# Side-chain changes in a minibinder against a Pacificimonas flava SCP2 domain protein

Target sequence: MAFDFTALTQTTPVRGLPNWQIRLITAFRVGTMASRVRRDASERLSILLGGDERLRPFRIFVEELGKAWPDPFTVNPPCCAQLSFDEALMLETASLALSGKQDAFHAKLTDMLPLSVRRNLWHISRRLLTDFLKAAH

Starting binder: MSREEVARIAHEELRGNFRLVVAEESDEGIVLTFEDLDTGNKIFLIIPHEMLRSGFGKYFLKQVVREAASEFERLASQ

The predicted pose of the binder on its target:
């Protein structure tokens, strides 16, 4: 008998995400696209992030995330209804970090990233994302 | 990531309890079939090409192969 587990390879559609995750992924996509075409997206990003003061922390988060990823991060276009697999992982690990679920965060990533990289990703996620995501309360 | 590399990684992830039967290219992705050595039942899994192109593609592959085996063992314990 054969058991089909292909459903395990599906990602959550963007419309199924909590609002703060939609804002984060949209900001990530907009920032990445603007950088590729050398366009300033600061005004759009400020709106998505909830203020100009969040631009620098967000850009640092994106830079540190890129350093942590073992190969280039696949970023979907801003209007794409589906998450890439990298995007889904980034949102899951950010959610675990912001929720303070340290054991789950490390368990998720222990086969993927060395401890020093995981510790840094944990700290940057909590430190750089906390303020602008609290507004979702 | 090549079909051969996918097969090697999947085999290494499951080597204790399963035998890799098939690793075939298809339009949807790479079709993996493993046989559970205890029951003779098959695990069927299509790995999307998009997953394999991802920055964590190797690790997504390992994760989904591991999850498929784990879910199968849960169902088979009935």
């Amino acid at each position: 008998m054969a058991f089909d587990f292909t459903a395990l390879t599906q990602t959550t559609p963007v419309r199924g995400l909590p609002n703060w995750q939609i804002r984060l992924i949209t900001a990530f996509r907009v920032g990445t696209m603007a950088s590729r075409v050398r366009r300033d997206a600061s005004e759009r990003l400020s709106i998505l992030l909830g203020g100009d003061e969040r631009l620098r922390p967000f850009r640092i988060f994106v830079e540190e995330l890129g350093k942590a990823w073992p190969d280039p991060f696949t970023v979907n276009p801003p209007c794409c209804a589906q998450l890439s697999f990298d995007e889904a992982l980034m949102l899951e690990t950010a959610s675990l970090a912001l929720s303070g679920k340290q054991d789950a965060f490390h368990a998720k990533l222990t086969d993927m990233l060395p401890l020093s990289v995981r510790r840094n990703l944990w700290h940057i996620s909590r430190r750089l994302l906390t303020d602008f995501l609290k507004a979702a309360h | 990531m090549s079909r051969e590399e996918v097969a090697r990684i999947a085999h290494e992830e499951l080597r204790g309890n399963f035998r890799l039967v098939v690793a075939e290219e298809s339009d949807e992705g790479i079709v993996l079939t493993f046989e559970d050595l205890d029951t003779g039942n098959k695990i069927f899994l299509i790995i999307p090409h998009e997953m394999l192109r991802s920055g964590f593609g190797k690790y997504f592959l390992k994760q989904v192969v591991r999850e498929a085996a784990s879910e199968f063992e849960r169902l088979a314990s009935q």

The target was an SCP2 domain-containing protein from Pacificimonas flava, and the binder had 78 residues. In the starting model, the binder's third strand paired with the target's N-terminal strand, and several binder side chains gathered around target Phe5. The binder's second and third helices, with the loop between them, covered a largely nonpolar surface that included target Phe85, Leu89 and Met112.

All structures and binding outcomes here were computed, and none was measured. Each mutant was made from, and compared with, the working design, meaning the best one up to that point.

## Val64His

The Val64His mutant was predicted to grip the target more loosely than the starting design. Val64, in the binder's third helix, lay against target Leu8 and Thr9. Histidine kept both contacts and added a hydrogen bond to the Leu8 backbone, while binder Ile46 gained one to target Thr9. Those gains did not explain the decline, though a rigid ring may have fitted awkwardly here. Valine stayed.

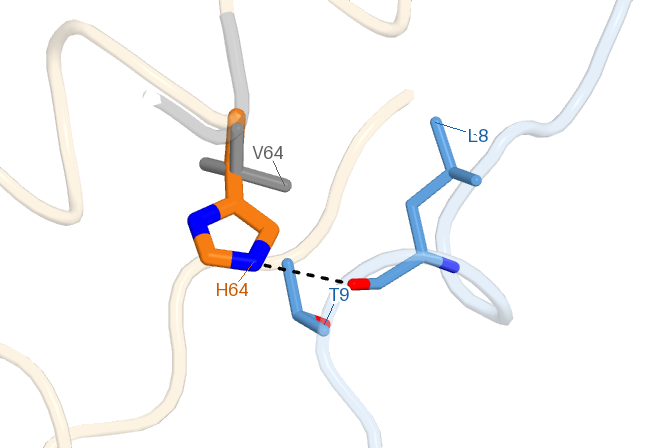
Val64His beside target Leu8 and Thr9, with the old side chain gray, the new one orange and target residues blue, as in every close-up. Throughout, dashed lines are the polar contacts of just the one model drawn; the text counts only contacts that most of the models share.

## Gly55Asp

With Gly55Asp in place, the binder was expected to bind far worse, and it could not be placed reliably on the target. Gly55, in the loop between the binder's second and third helices, had hydrogen-bonded through its backbone to target Asp86. Aspartate probably crowded this close approach and brought negative charge near target Asp71 and Asp86. The loop may also have needed glycine's backbone freedom, and it kept that residue.

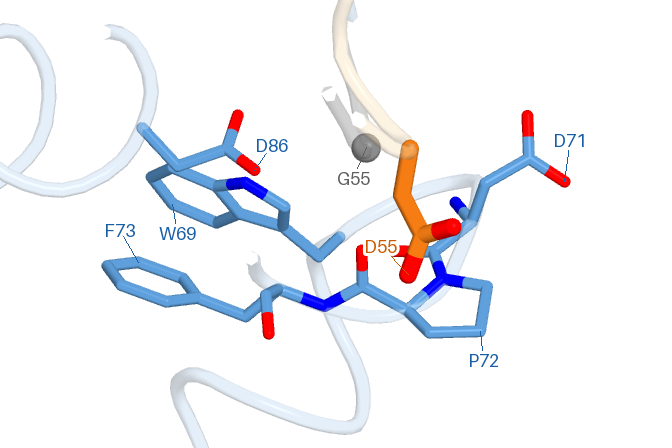
Gly55Asp laid onto the working design's pose, with target Trp69, Asp71, Pro72, Phe73 and Asp86.

## Glu67Lys

Under Glu67Lys, the predicted affinity hardly moved. Both side chains only grazed target Leu8 from the binder's third helix, which probably made the charge reversal easy to absorb. The salt bridge from binder Arg66 to target Asp111 disappeared, and binder Ile46 picked up contact with target Thr6. The change was not kept.

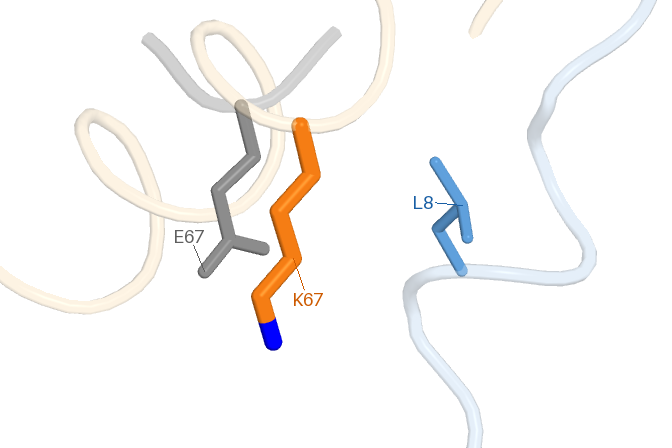
Glu67Lys near target Leu8.

## Phe56Tyr

Phe56Tyr weakened the modelled binding. Binder Phe56, in the loop, nestled among target Trp69, Pro70, Leu89, Met112 and Leu113, and its backbone bonded to target Asp86. Tyrosine held on to only Leu89 and Met112 and lost the hydrogen bond. Its hydroxyl likely made the ring too long and too polar for this greasy pocket, so phenylalanine remained.

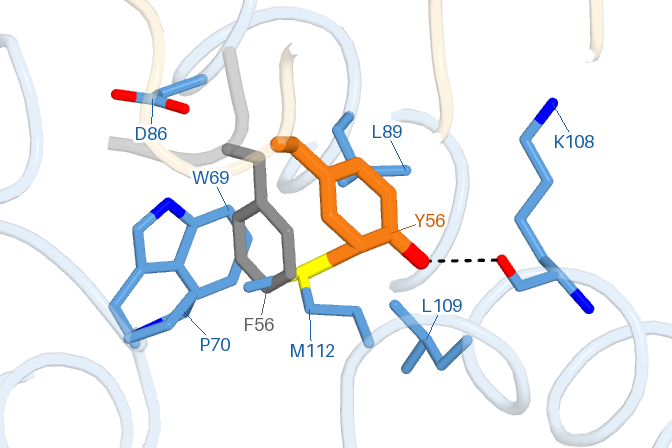
Phe56Tyr with target Trp69, Pro70, Asp86, Leu89, Lys108, Leu109 and Met112.

## Tyr59Lys

The computed affinity of Tyr59Lys sank far below that of the working design, and no trustworthy binding arrangement emerged. Tyr59, in the binder's third helix, had rested on target Met112. Aromatic rings pair well with methionine, and a narrow, charged lysine was presumably a poor cover for that surface. The change was dropped.

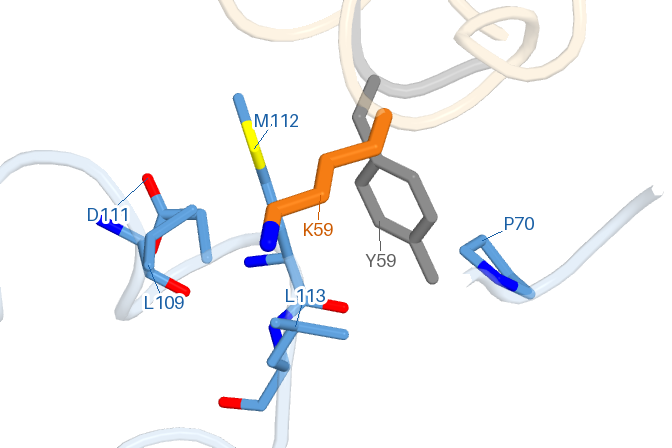
Tyr59Lys laid onto the working design's pose, with target Pro70, Leu109, Asp111, Met112 and Leu113.

## Glu50Asp

One would expect Glu50Asp to bind about as tightly as the working design. This residue, in the binder's second helix, leaned on target Phe85 before and after the change. Aspartate preserved the charge and the contact, so the extra methylene apparently mattered little. Glutamate was retained.

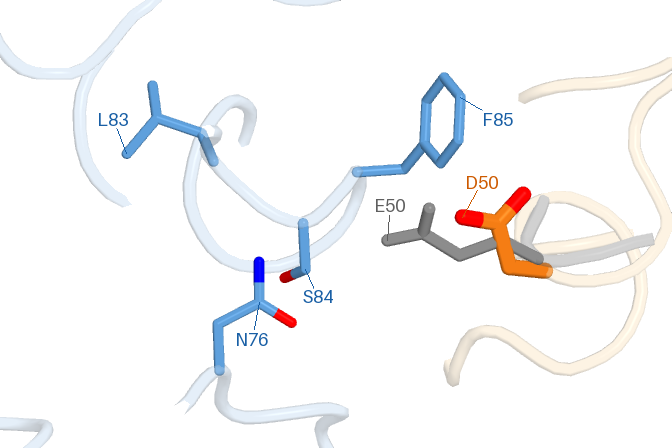
Glu50Asp with target Asn76, Leu83, Ser84 and Phe85.

## Glu71Ala

The Glu71Ala mutant's predicted grip was neither tighter nor looser. Alanine still reached target Phe5 from the binder's third helix, suggesting that the carboxylate had contributed little. Binder Asn41 and Lys42 lost some contacts with the target's N-terminus, while binder Glu67 settled against target Leu8. The working design stood.

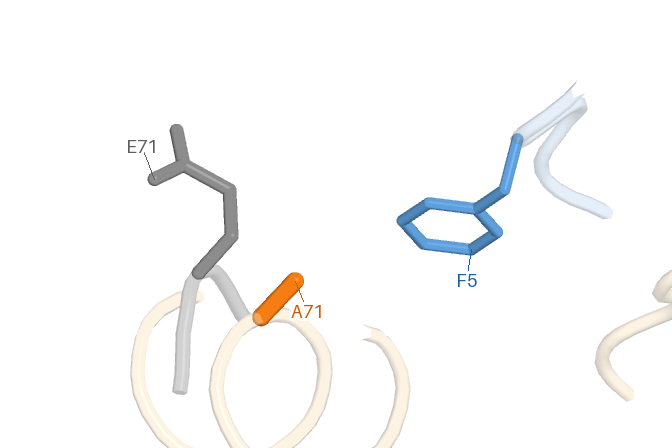
Glu71Ala beside target Phe5.

## Phe56Met

With Phe56Met in place, the binder was predicted to bind far better. Methionine touched the same target residues as phenylalanine, namely Trp69, Pro70, Leu89, Met112 and Leu113, and kept the backbone bond to Asp86. The contacts alone therefore did not account for the gain. A flexible, nonpolar chain may have followed the pocket's shape better than either aromatic ring. This mutant became the working design.

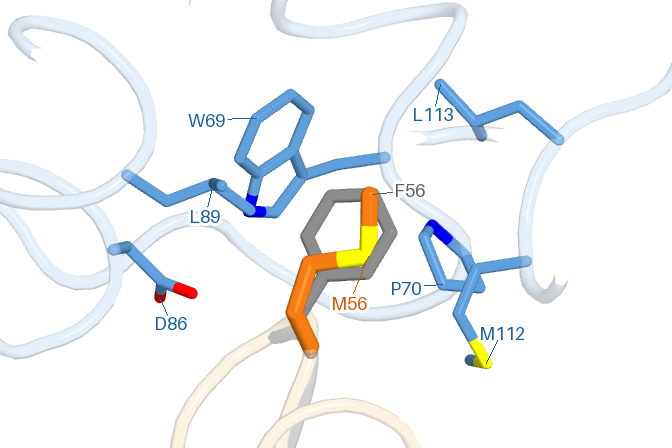
Phe56Met among target Trp69, Pro70, Asp86, Leu89, Met112 and Leu113.

## Phe72Ile

Under Phe72Ile, computed affinity stayed about where the Met56 design had put it. Isoleucine, in the binder's third helix, met target Phe3 and Phe5 just as the ring had, although binder Phe44 lost touch with target Ala2. Nonpolar bulk seemed sufficient here without aromatic character. The change was not carried forward.

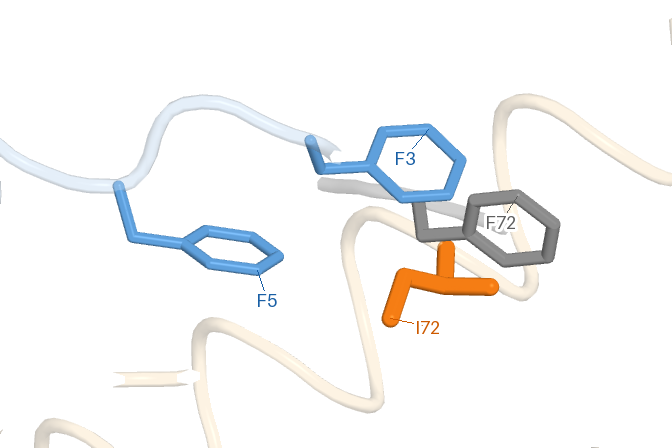
Phe72Ile against target Phe3 and Phe5.

## Arg53Gln

Arg53Gln left the modelled binding essentially unchanged. Arginine, in the binder's second helix, merely brushed target Thr74, and so did glutamine. The positive charge apparently had no important partner across the interface. Arginine stayed.

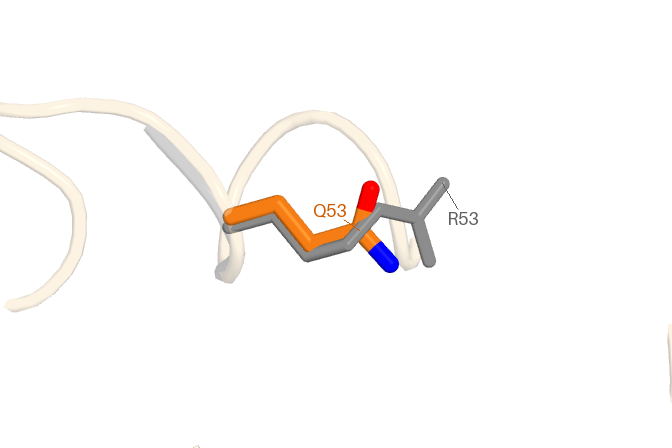
Arg53Gln, with no target residue close enough to be drawn.

## Met51Ile

The predicted affinity of Met51Ile fell below that of the working design. Both residues sat against target Thr9 and Phe85 from the binder's second helix, and the mutant even gained a bond from the binder's Arg53 backbone to target Thr74. The contacts offered no explanation, but a shorter, β-branched side chain may have filled the space less snugly. Methionine was kept.

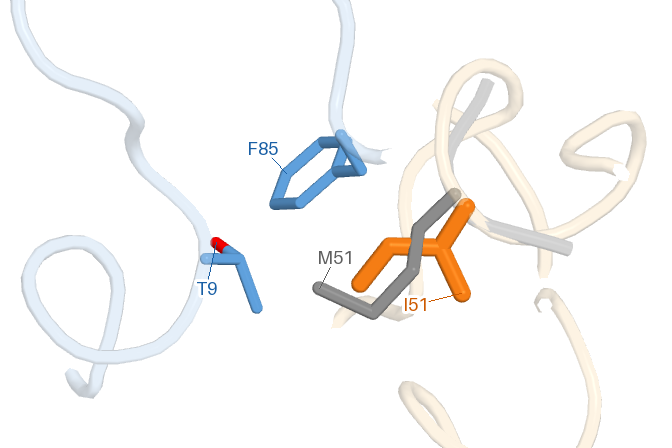
Met51Ile with target Thr9 and Phe85.

## Leu45Lys

One would expect Leu45Lys to bind far more weakly. Leu45, on the binder's third strand, had pressed against target Phe5, whereas lysine found no stable partner. The binder shifted, pulling its Ile43 off Phe5 and its Met51 off target Thr9. New hydrogen bonds from its second helix to target Thr74 and Phe85 did not compensate. A charge probably could not be accommodated in this hydrophobic cluster, and the change was discarded.

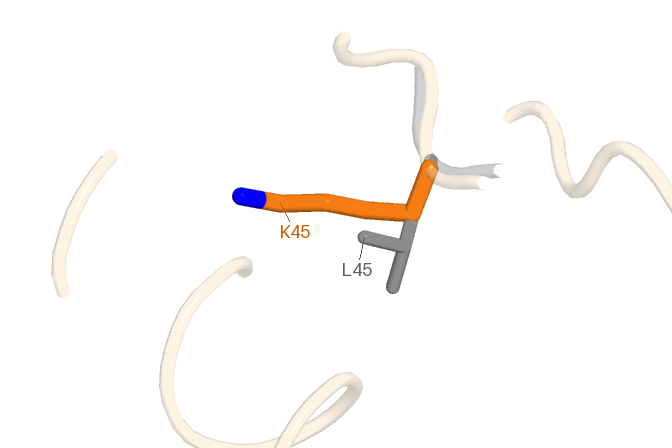
Leu45Lys with the two binders overlaid and no target residue close enough to be drawn.

## Lys42Leu

The Lys42Leu mutant was predicted to hold the target about as firmly as before. Position 42, on the binder's third strand, made backbone hydrogen bonds with target Met1 and Phe3 and lay against Ala2. Leucine preserved all of this, as one might anticipate for pairing that runs through the main chain. Lysine remained.

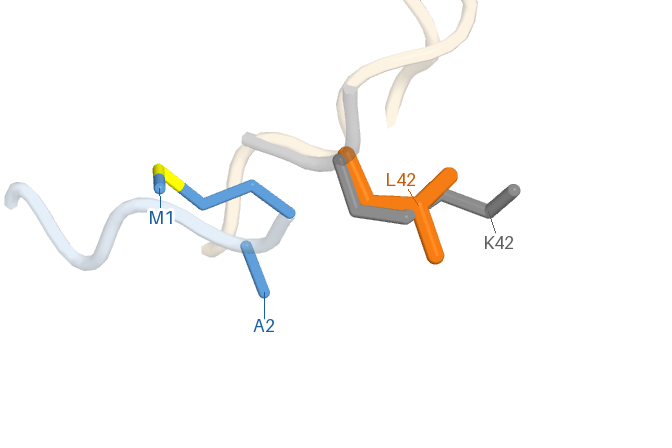
Lys42Leu beside target Met1 and Ala2.

## Arg66Leu

With Arg66Leu in place, expected binding was much the same. The change, in the binder's third helix, removed the salt bridge to target Asp111, and leucine made no lasting contact instead. Water competes for exposed ion pairs, which may explain why this one was dispensable, as Glu67Lys had also suggested. The working design kept its arginine.

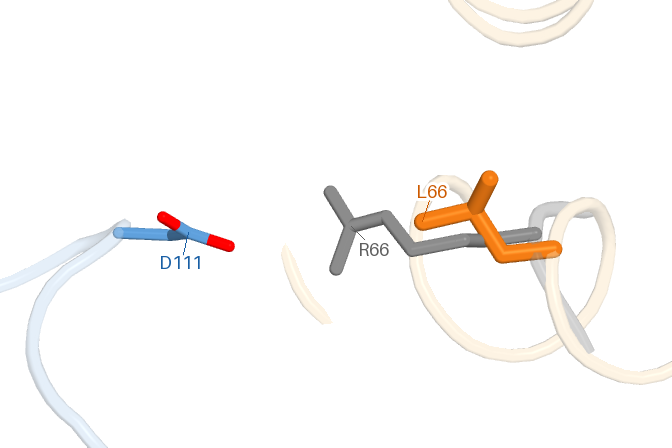
Arg66Leu near target Asp111.

## Lys42Val

Under Lys42Val, the predicted affinity held steady. Valine maintained the strand pairing with target Met1 and Phe3 and the contact with Ala2. Its β-branched shape generally suits strands, but that brought no evident benefit here, and the change was set aside.

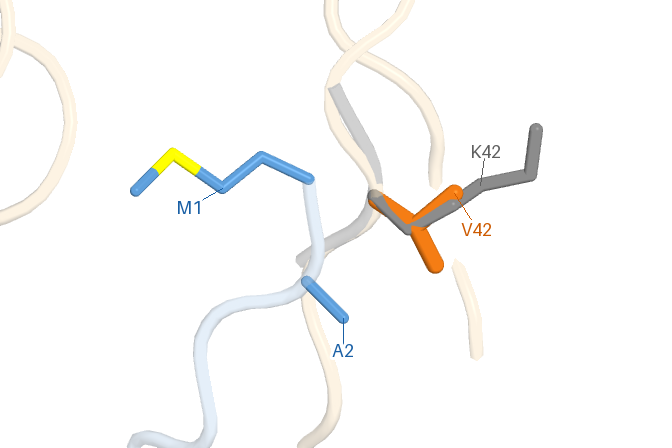
Lys42Val beside target Met1 and Ala2.

## Leu75Arg

Leu75Arg made little difference to the computed binding. Leucine, late in the binder's third helix, had touched target Phe5, while arginine only skimmed target Phe3. Unlike position 45, this site probably lay at the rim of the cluster, where a charge could escape into solvent. Leucine was retained.

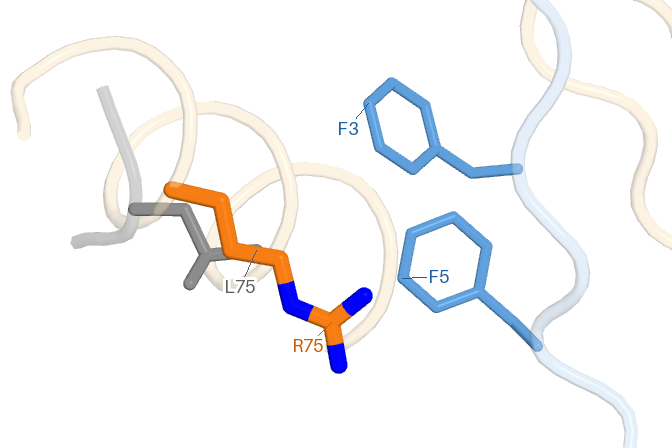
Leu75Arg with target Phe3 and Phe5.

## Lys42Trp

The modelled affinity of Lys42Trp dropped below that of the working design. The backbone bonds to target Met1 and Phe3 survived, as did the contact with Ala2, so no lost interaction explained the result. The large indole may have been harder to accommodate than lysine, leucine or valine. It was not adopted.

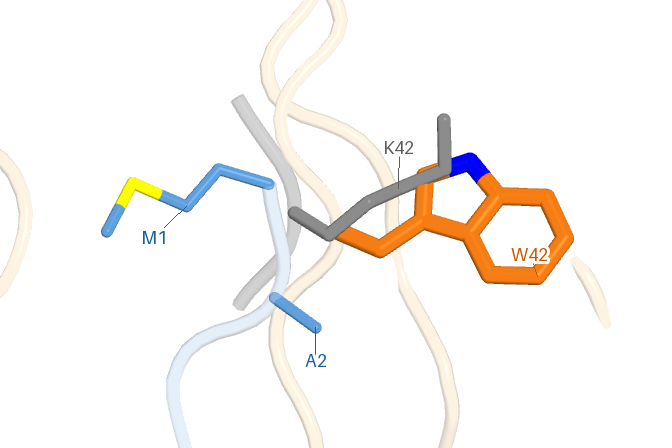
Lys42Trp beside target Met1 and Ala2.

## Lys42Phe

One would expect Lys42Phe to bind about as well as the working design. It kept the same interactions with target Met1, Ala2 and Phe3, though neighbouring binder Phe44 slipped off Ala2. An aromatic ring was thus acceptable, pointing to tryptophan's particular size or shape as the likely difficulty. Lysine again stayed.

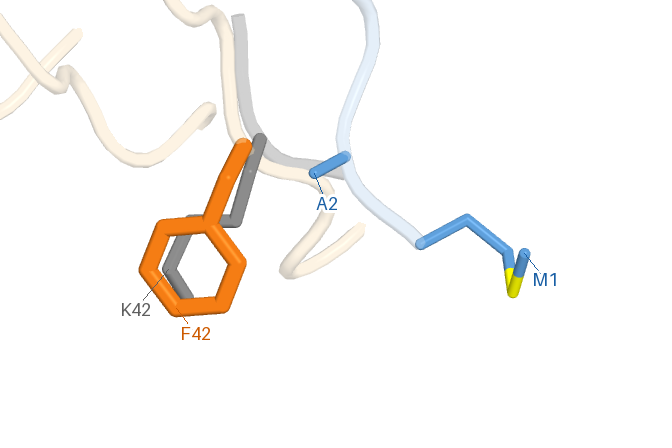
Lys42Phe beside target Met1 and Ala2.

## Val64Lys

The Val64Lys mutant was predicted to grip the target more tightly. Lysine kept valine's contacts with target Leu8 and Thr9 and added a hydrogen bond to the Leu8 backbone, while the binder's Ile46 backbone gained one to Thr9. Histidine had made these same bonds and fared worse, albeit before Phe56Met, so they could not be the whole explanation. Lysine's flexible chain may have delivered its polar tip with less strain. The change was kept.

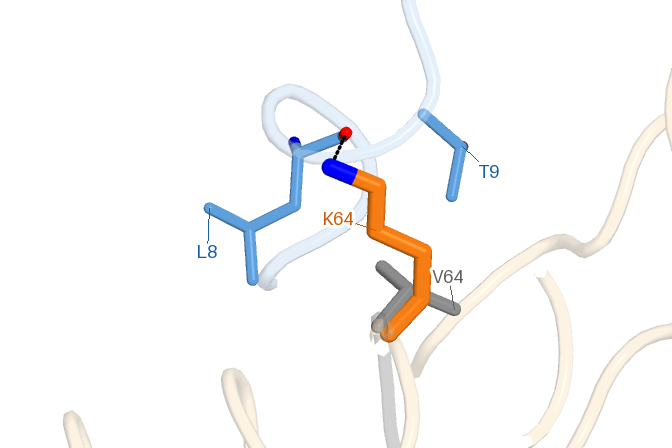
Val64Lys beside target Leu8 and Thr9.

## The resulting design

The best design overall carried Phe56Met and Val64Lys. It was predicted to bind far better than the starting binder, and its interface was modelled with confidence.

Final binder: MSREEVARIAHEELRGNFRLVVAEESDEGIVLTFEDLDTGNKIFLIIPHEMLRSGMGKYFLKQKVREAASEFERLASQ

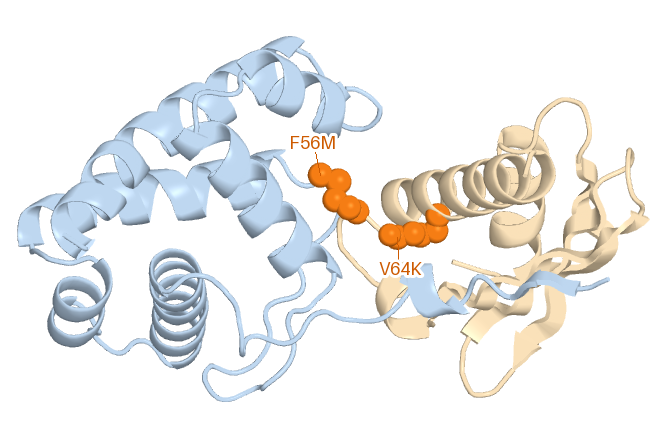
The whole final complex, with the target pale blue, the binder pale orange and the side chains that differ from the start as orange spheres.

## What the predictions favored for this target

The favored binder paired its third strand with the target's N-terminus and surrounded target Phe5 with nonpolar residues, among which binder Leu45 appeared essential. Binder position 72 accepted either phenylalanine or isoleucine.

In the loop, the predictions favored glycine at binder position 55, whose backbone ended up bonding to target Asp71, Pro72 and Asp86, and flexible methionine at 56, in the pocket lined by target Trp69, Leu89 and Leu113. Binder Tyr59 covered target Leu89 and Met112, and binder Met51 suited target Thr9 and Phe85 better than isoleucine did. At binder position 64, lysine offered both packing and a hydrogen bond to target Leu8.

The costliest changes in the models put a charge at binder position 45, 55 or 59. Tyrosine at 56, histidine at 64 and tryptophan at 42 were also disfavored. Position 42 was otherwise permissive, and the changes tried at 50, 53, 66, 67, 71 and 75 were about neutral. Extra contacts alone did not ensure better predicted binding, which seemed to depend more on how comfortably each side chain fitted.